# Designing a minibinder for a Stage 0 sporulation protein A homolog

The target is the Stage 0 sporulation protein A homolog from Lachnospiraceae.

Target sequence: MKRILILEDNVKTLTSLEKMIREISPEIITFPVQTYEEACVCAVKQQIDIFILDIILNTKQPGDTSGLAFAREMRNYKKYQLTPMIFITVLADPELYAYRELHSFGYLEKPFSMEEARKLVIKALENTVPVEKEKTIWLRKDGILFAVPLHKVICVETRNHILSIYLQDELLEIPYITIKEFMSEADGFGFFQCSRSTLVNKNYIKSVDMINRYISFRGTDKIVEVGLVYRKKFVREMKNG

Starting binder: SEDEEEREDIREAAKFFLRNGHFLFAAVLIEANGLSEEEVREMADDMDPEEYEEAMEKARKLAETAAEILKRVERR

Modelled complex:
Amino acid sequence: MKRILILEDNVKTLTSLEKMIREISPEIITFPVQTYEEACVCAVKQQIDIFILDIILNTKQPGDTSGLAFAREMRNYKKYQLTPMIFITVLADPELYAYRELHSFGYLEKPFSMEEARKLVIKALENTVPVEKEKTIWLRKDGILFAVPLHKVICVETRNHILSIYLQDELLEIPYITIKEFMSEADGFGFFQCSRSTLVNKNYIKSVDMINRYISFRGTDKIVEVGLVYRKKFVREMKNG
Amino acid sequence: SEDEEEREDIREAAKFFLRNGHFLFAAVLIEANGLSEEEVREMADDMDPEEYEEAMEKARKLAETAAEILKRVERR
Repeated sequence: MKRILILEDNVKTLTSLEKMIREISPEIITFPVQTYEEACVCAVKQQIDIFILDIILNTKQPGDTSGLAFAREMRNYKKYQLTPMIFITVLADPELYAYRELHSFGYLEKPFSMEEARKLVIKALENTVPVEKEKTIWLRKDGILFAVPLHKVICVETRNHILSIYLQDELLEIPYITIKEFMSEADGFGFFQCSRSTLVNKNYIKSVDMINRYISFRGTDKIVEVGLVYRKKFVREMKNG
Repeated sequence: SEDEEEREDIREAAKFFLRNGHFLFAAVLIEANGLSEEEVREMADDMDPEEYEEAMEKARKLAETAAEILKRVERR
């Protein structure tokens, strides 16, 4: 049974969203809340599966950003680190704030239709990778900033202080970042260390040869080795998914 | 055990939010999970004692507010 928290100070919008969700499935439980305080209590008391959050609430004064504050707190709460969040916004550039810090599933710019909202909610319920739930890290090489979208990274290797990032269509070599530094940015996005020098994205694993300790990938001919010390931890990680 | 691991996660969350000035959310975590004073003190083992006492005093002031909000949300 799925639980959806809706944080929105406008009662008409709350009611419309609840009605739309009920039309998707009458078994979904909605938690309509109008304030930051109510949202906090609900998130602690319940296991919320999807958040629908108005980033800017007018409950106290115009331009109140307590909805954004709530979203940030939920990302720092282990219970909700990866929970899909759909943001409702009125600002032309809220995407820059939301994507860099909050890993949003998607968002709805006011004015939005209930059909747009329904489409995003259905996608979130299907447990698919969100179109807007991706993280792009910015890596510097020779004074140039390279955008590295984590969902396109297949694996990462280091040798001689150079980080080789294998993307679907290219290889990027960055001399100023370690595997540990990359992993600190990539945590929660499916990366696992399979040797001292190699991270793999579980989403691209095609096959694992446990006898010879090789991993093959979708989207490249690259093959990597699982270090002996990492074998047991790697098997455990693959079972837990 | 798994129940102990979950309670440890709750304690660490309360500590994080106290340290970072999110006193209402910390108070809600403490109230909703019945964290004792001993548990709260234990989770602050690596915090500066003066910083801990300041944060905890602010969270205590919000405890009644947290309890009232908990009752209101449960009625819905």

All structures and all effects of sequence changes described here are inferred from computer predictions, not measured.

## The helices facing the target

How does the starting binder fare with L to W at position 24 and L to K at position 29, in helix 2, plus L to I at position 70, in helix 4?

Result: Predicted binding is far weaker, so the start remains the running best. Binder L24 originally rests on target Y36 and E37, L29 on target V44 and Y77, and L70 on target V41 and K45. The mutant cannot be placed reliably. Tryptophan's bulk or lysine's charge may disturb this packing, but neither is tested alone.

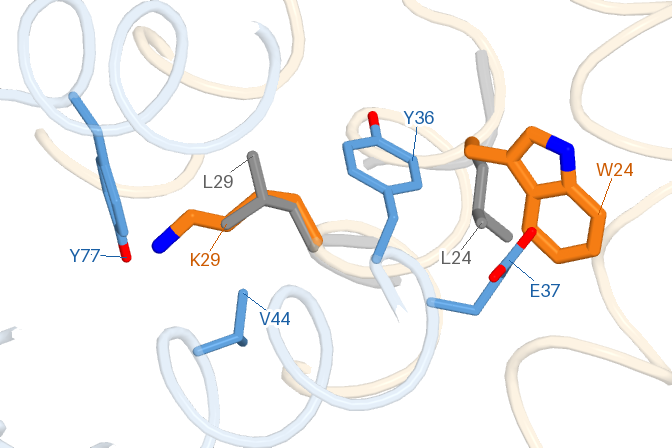
L to W at position 24 and L to K at position 29, overlaid on the earlier pose, with old side chains gray, new ones orange, and target Y36, E37, V44 and Y77 blue. The close-ups each come from a single predicted structure, whose polar contacts are dashed; the discussion ignores those that don't recur across predictions.

What follows from I to A at position 69, in helix 4?

Result: A large predicted gain makes this the running best. Isoleucine touches target E37, E38 and V41, whereas alanine reaches only E37. Binder V28 gains target C40, while binder D9 stops packing against target K78. The smaller side chain may let the helices settle more comfortably.

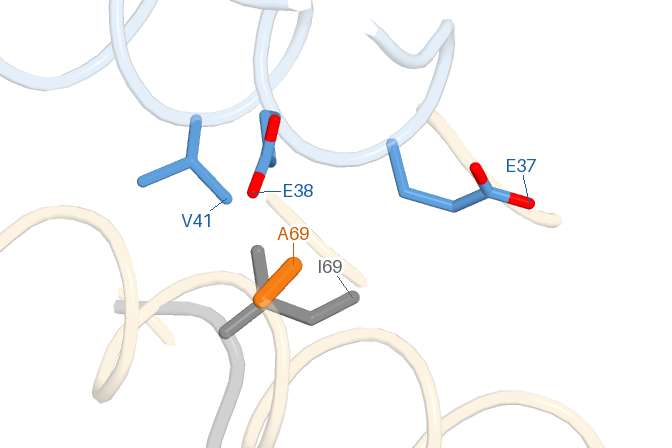
I to A at position 69, with target E37, E38 and V41.

What about A to W at position 13, in helix 1?

Result: The mutant is predicted to bind far worse and is dropped. Alanine's methyl group lies against target Y77. With tryptophan, no trustworthy arrangement emerges, perhaps because its rings lack room.

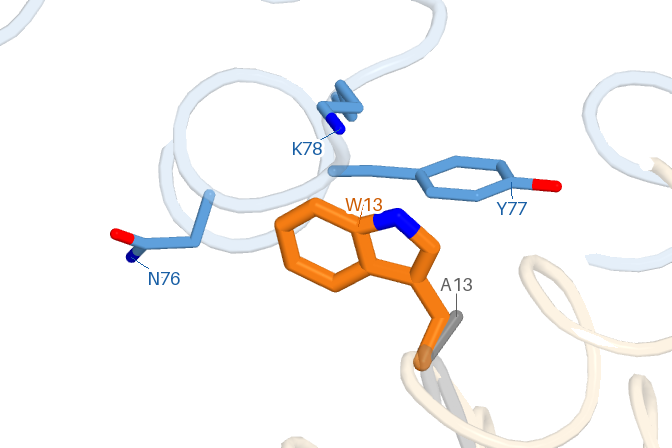
A to W at position 13, overlaid on the earlier pose near target N76, Y77 and K78.

How do A to G at position 13, L to A at position 24 and L to I at position 29 fare together?

Result: They bring a large predicted loss and are discarded. The original residues cover target Y77, Y36, E37 and V44, and the mutant's placement is uncertain. Trimming two side chains could remove useful packing, and glycine could loosen helix 1.

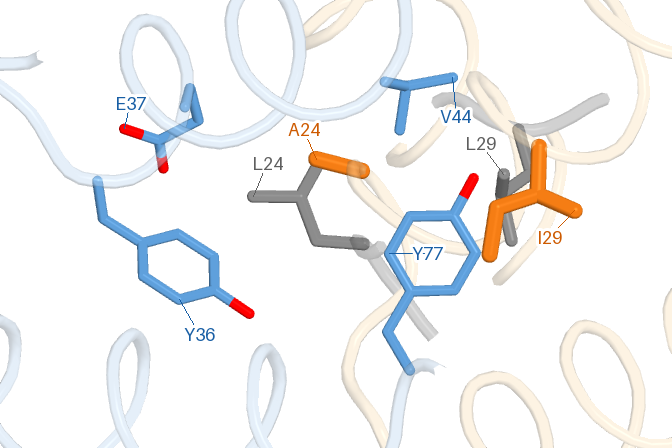
L to A at position 24 and L to I at position 29, with target Y36, E37, V44 and Y77.

What does E to W at position 74 do in helix 4?

Result: Predicted binding is weaker, so glutamate stays. It only grazes target K45, while tryptophan lies against that lysine. The added packing may not repay the loss of a negative charge near a positive one.

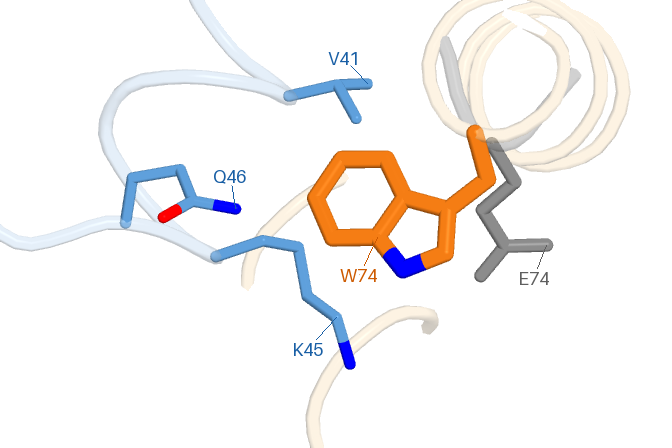
E to W at position 74, with target V41, K45 and Q46.

## Helix 2, the loop before it and their surroundings

What happens with L to M at position 24?

Result: The mutant is predicted to bind better and becomes the running best. Both side chains meet target Y36 and E37, so the contacts do not explain the gain. Flexible, unbranched methionine may fit that surface more closely.

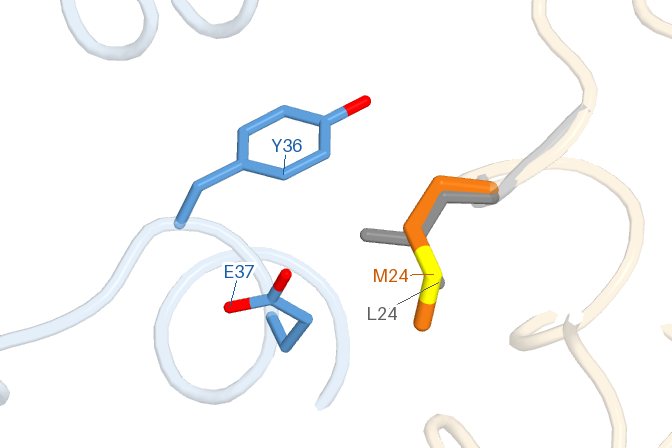
L to M at position 24, with the old binder overlaid on the new pose near target Y36 and E37.

What comes of H to M at position 22 in the loop, A to H at position 32 in helix 2 and A to G at position 55 in helix 4?

Result: The combination is predicted to be harmful and is left behind. Binder M22 touches target E73 without histidine's hydrogen bond, and binder H32 presses on target V44 and K45, which alanine hardly reaches. Position 55 has no lasting contact either way. The binder shifts: its A66 meets target E37 and E38, while its V28, A69 and L70 lose contacts. Bulk at position 32 or a glycine-loosened helix might be responsible.

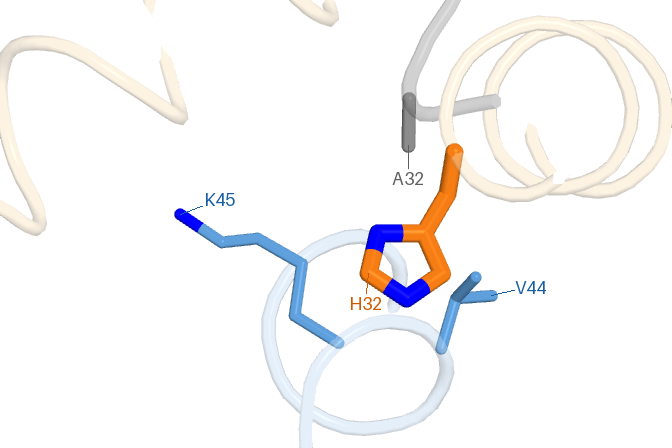
A to H at position 32, with target V44 and K45.

How does the binder respond to L to W at position 29, with R to K at position 72 and V to F at position 73 in helix 4?

Result: Predicted binding is much weaker, and the running best stands. Beforehand, binder L29 meets target V44 and Y77, R72 forms a salt bridge with target E38, and V73 nestles against target E38, V41 and C42. The mutant has no dependable placement, possibly because two large aromatics crowd these sites.

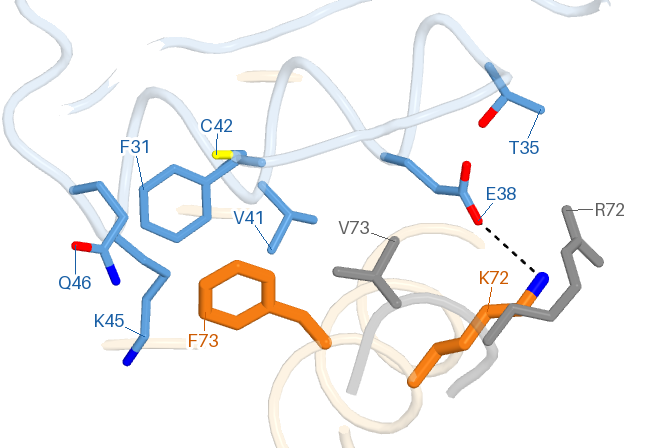
V to F at position 73 and R to K at position 72, near target E38, V41 and C42.

What about E to L at position 2, F to P at position 25 and V to A at position 40, in helices 1, 2 and 3 respectively?

Result: The predicted loss is large, and none is kept. Binder E2 and V40 make no stable target contact, but F25 spans target C40, V44, E73, M74 and Y77. The mutant cannot be positioned with confidence, and losing that ring is the likeliest cause.

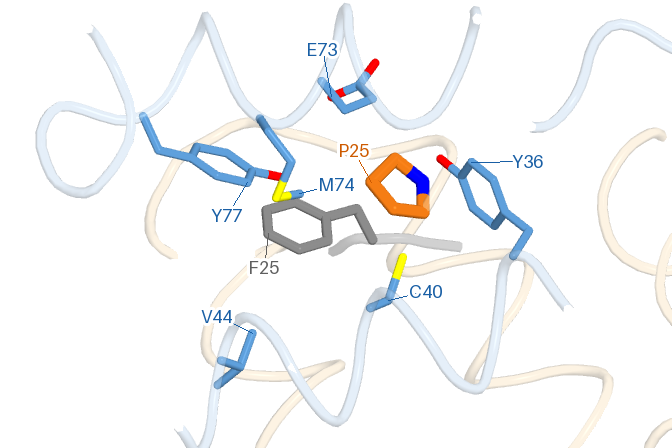
F to P at position 25, with target C40, V44, E73, M74 and Y77.

What does F to P at position 25 do alone?

Result: It is predicted to bind far worse and is rejected. Proline reaches only target C40 and E73. Binder F17 also loses target E73 and N76, and binder H22 loses its hydrogen bond. This substitution alone suffices for a large predicted loss, plausibly because proline covers less surface and can distort a helix.

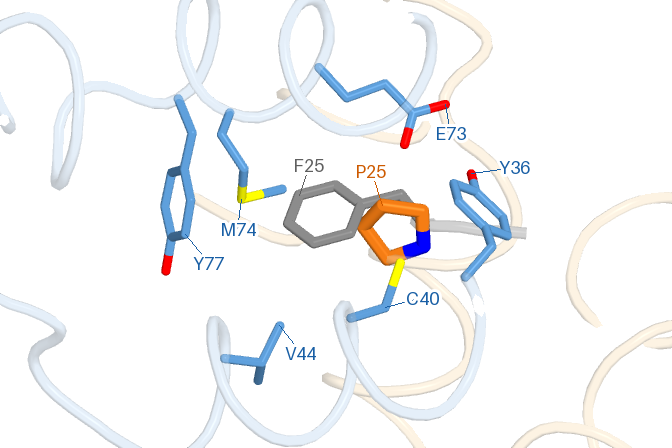
F to P at position 25 alone, with target C40, V44, E73, M74 and Y77.

And H to M at position 22 alone?

Result: Predicted binding is about the same, so the running best is unchanged. Methionine gives up the hydrogen bond to target E73 but lies against both E73 and Y77. Binder F16, M24 and F25 gain target Y77, C40 and F70 respectively, while binder A13 and F17 lose contacts. These exchanges appear to cancel.

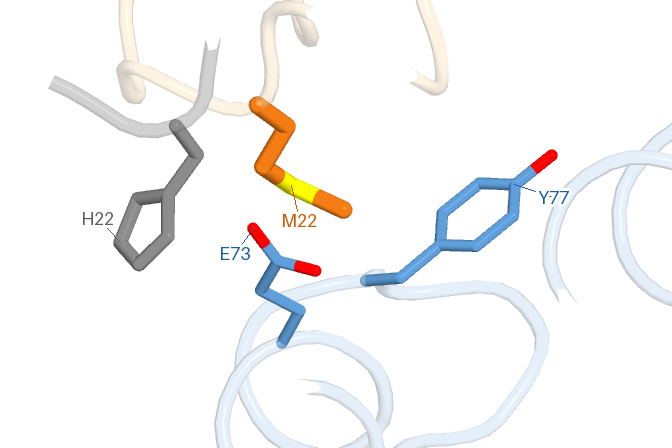
H to M at position 22, with target E73 and Y77.

## Helix 4, the tail and the central patch

What follows from F to Y at position 16 in helix 1, R to K at position 72 and R to E at position 76 in the tail?

Result: The mutant is predicted to bind worse and is set aside. Binder Y16 still touches target N76, and K72 preserves the salt bridge to target E38. Binder E76, however, loses arginine's own bridge to E38 and its hydrogen bond to the backbone of target P32. That charge reversal is the likeliest cause, though it is not isolated.

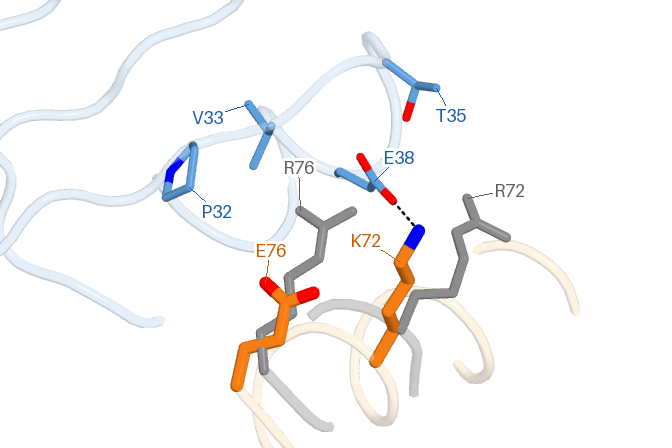
R to K at position 72 and R to E at position 76, with target P32 and E38.

How does H to M at position 22 fare alongside L to I at position 70?

Result: Predicted binding is stronger, and both join the running best. Binder M22 touches target E73 without the hydrogen bond, and nearby contacts rearrange as they do with M22 alone. Binder I70 keeps leucine's contact with target V41 but leaves K45. Since M22 alone is neutral, the gain seems to need isoleucine, by itself or in combination, whose branching may suit V41.

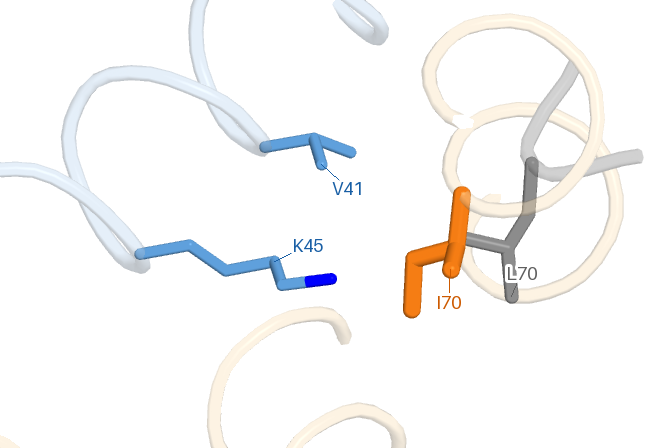
L to I at position 70, with target V41 and K45.

What happens with F to L at position 25?

Result: It is predicted to be harmless, but brings no gain and is not kept. Leucine retains target C40, E73 and M74 while losing V44 and F70, and binder F16 loses target Y77. A sizeable, helix-friendly hydrophobic residue apparently suffices here, even without a ring.

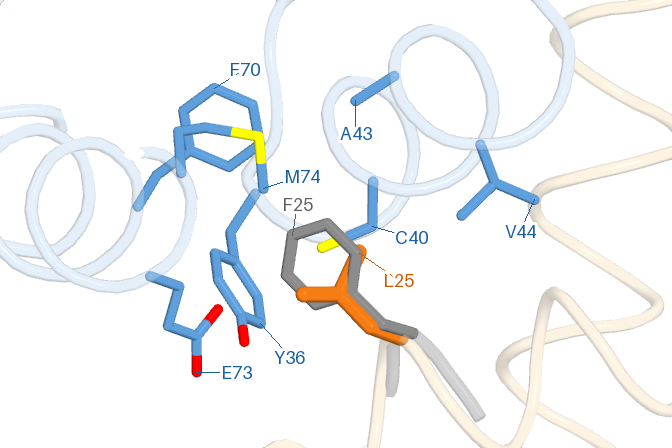
F to L at position 25, with target C40, V44, F70, E73 and M74.

## Helix 1 and the edge of the interface

What do D to E at position 9 and N to H at position 20 change?

Result: Predicted binding is essentially unchanged, and neither is carried forward. These helix 1 positions make no persistent target contact before or after, which fits the outcome.

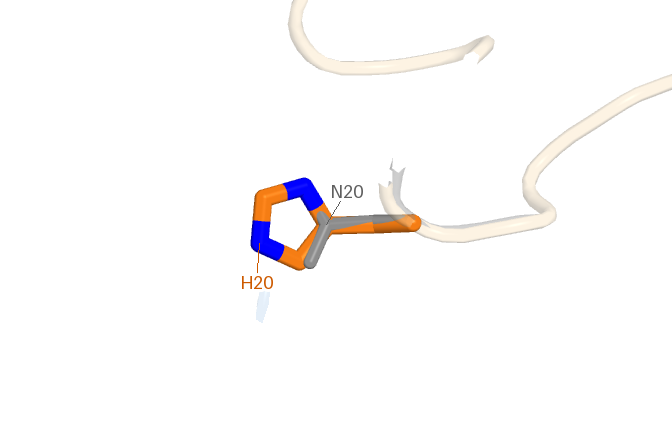
N to H at position 20, with the old binder overlaid on the new pose and no target residue close enough to draw.

What comes of A to D at position 13, F to Q at position 16 and N to H at position 20?

Result: Together they are predicted to be helpful and enter the running best. Binder D13 rests on target Y77, which alanine only brushes. Binder Q16 gives up phenylalanine's contacts with target N76 and Y77, but binder H20 now reaches N76, M22 reaches both, and F25 reaches Y77. Removing the ring at position 16 may let its neighbours approach, though no single substitution can be credited.

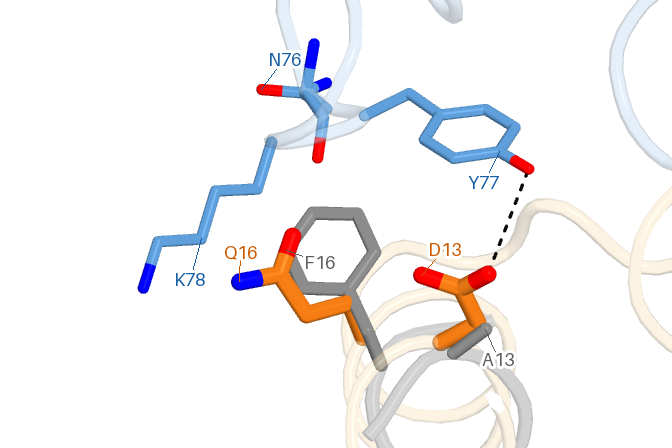
F to Q at position 16 and A to D at position 13, with target N76, Y77 and K78.

## The whole interface

This last mutant is the overall best, with a confidently modelled interface and far stronger predicted binding than the start. It carries D13, Q16, H20, M22, M24, A69 and I70.

Final binder: SEDEEEREDIREDAKQFLRHGMFMFAAVLIEANGLSEEEVREMADDMDPEEYEEAMEKARKLAETAAEAIKRVERR

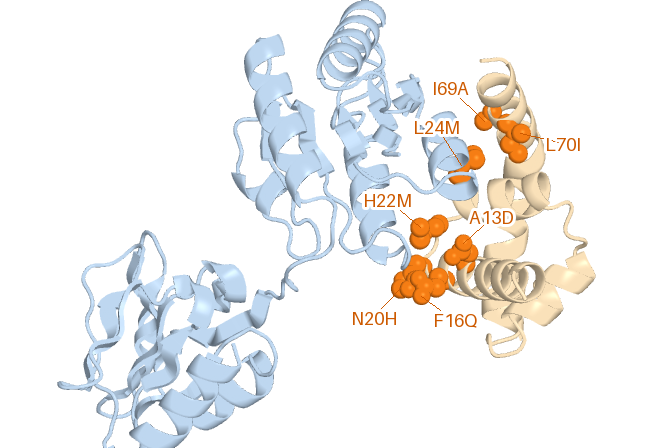
The final complex, with the target pale blue, the binder pale orange and side chains that differ from the start as orange spheres.

The predictions favor a hydrophobic centre on the binder: phenylalanine or leucine at position 25 against target C40, E73 and M74, methionine at 24 over target Y36 and E37, and V28, never varied, beside target V41 and V44. Along helix 4 they favor a small alanine at 69 and, with M22 present, isoleucine at 70. The favored design also matches charges, pairing binder E74 with target K45 and binder R76 with target E38. Near target N76 and Y77, binder D13, Q16 and H20 are favored as a polar group.

The predictions argue against proline at binder position 25 and tryptophan at 13 or 74. Less certainly, because these appear only in combinations, they discourage tryptophan or alanine at 24, charge or bulk at 29, larger residues at 32 and 73, and a negative charge at 76.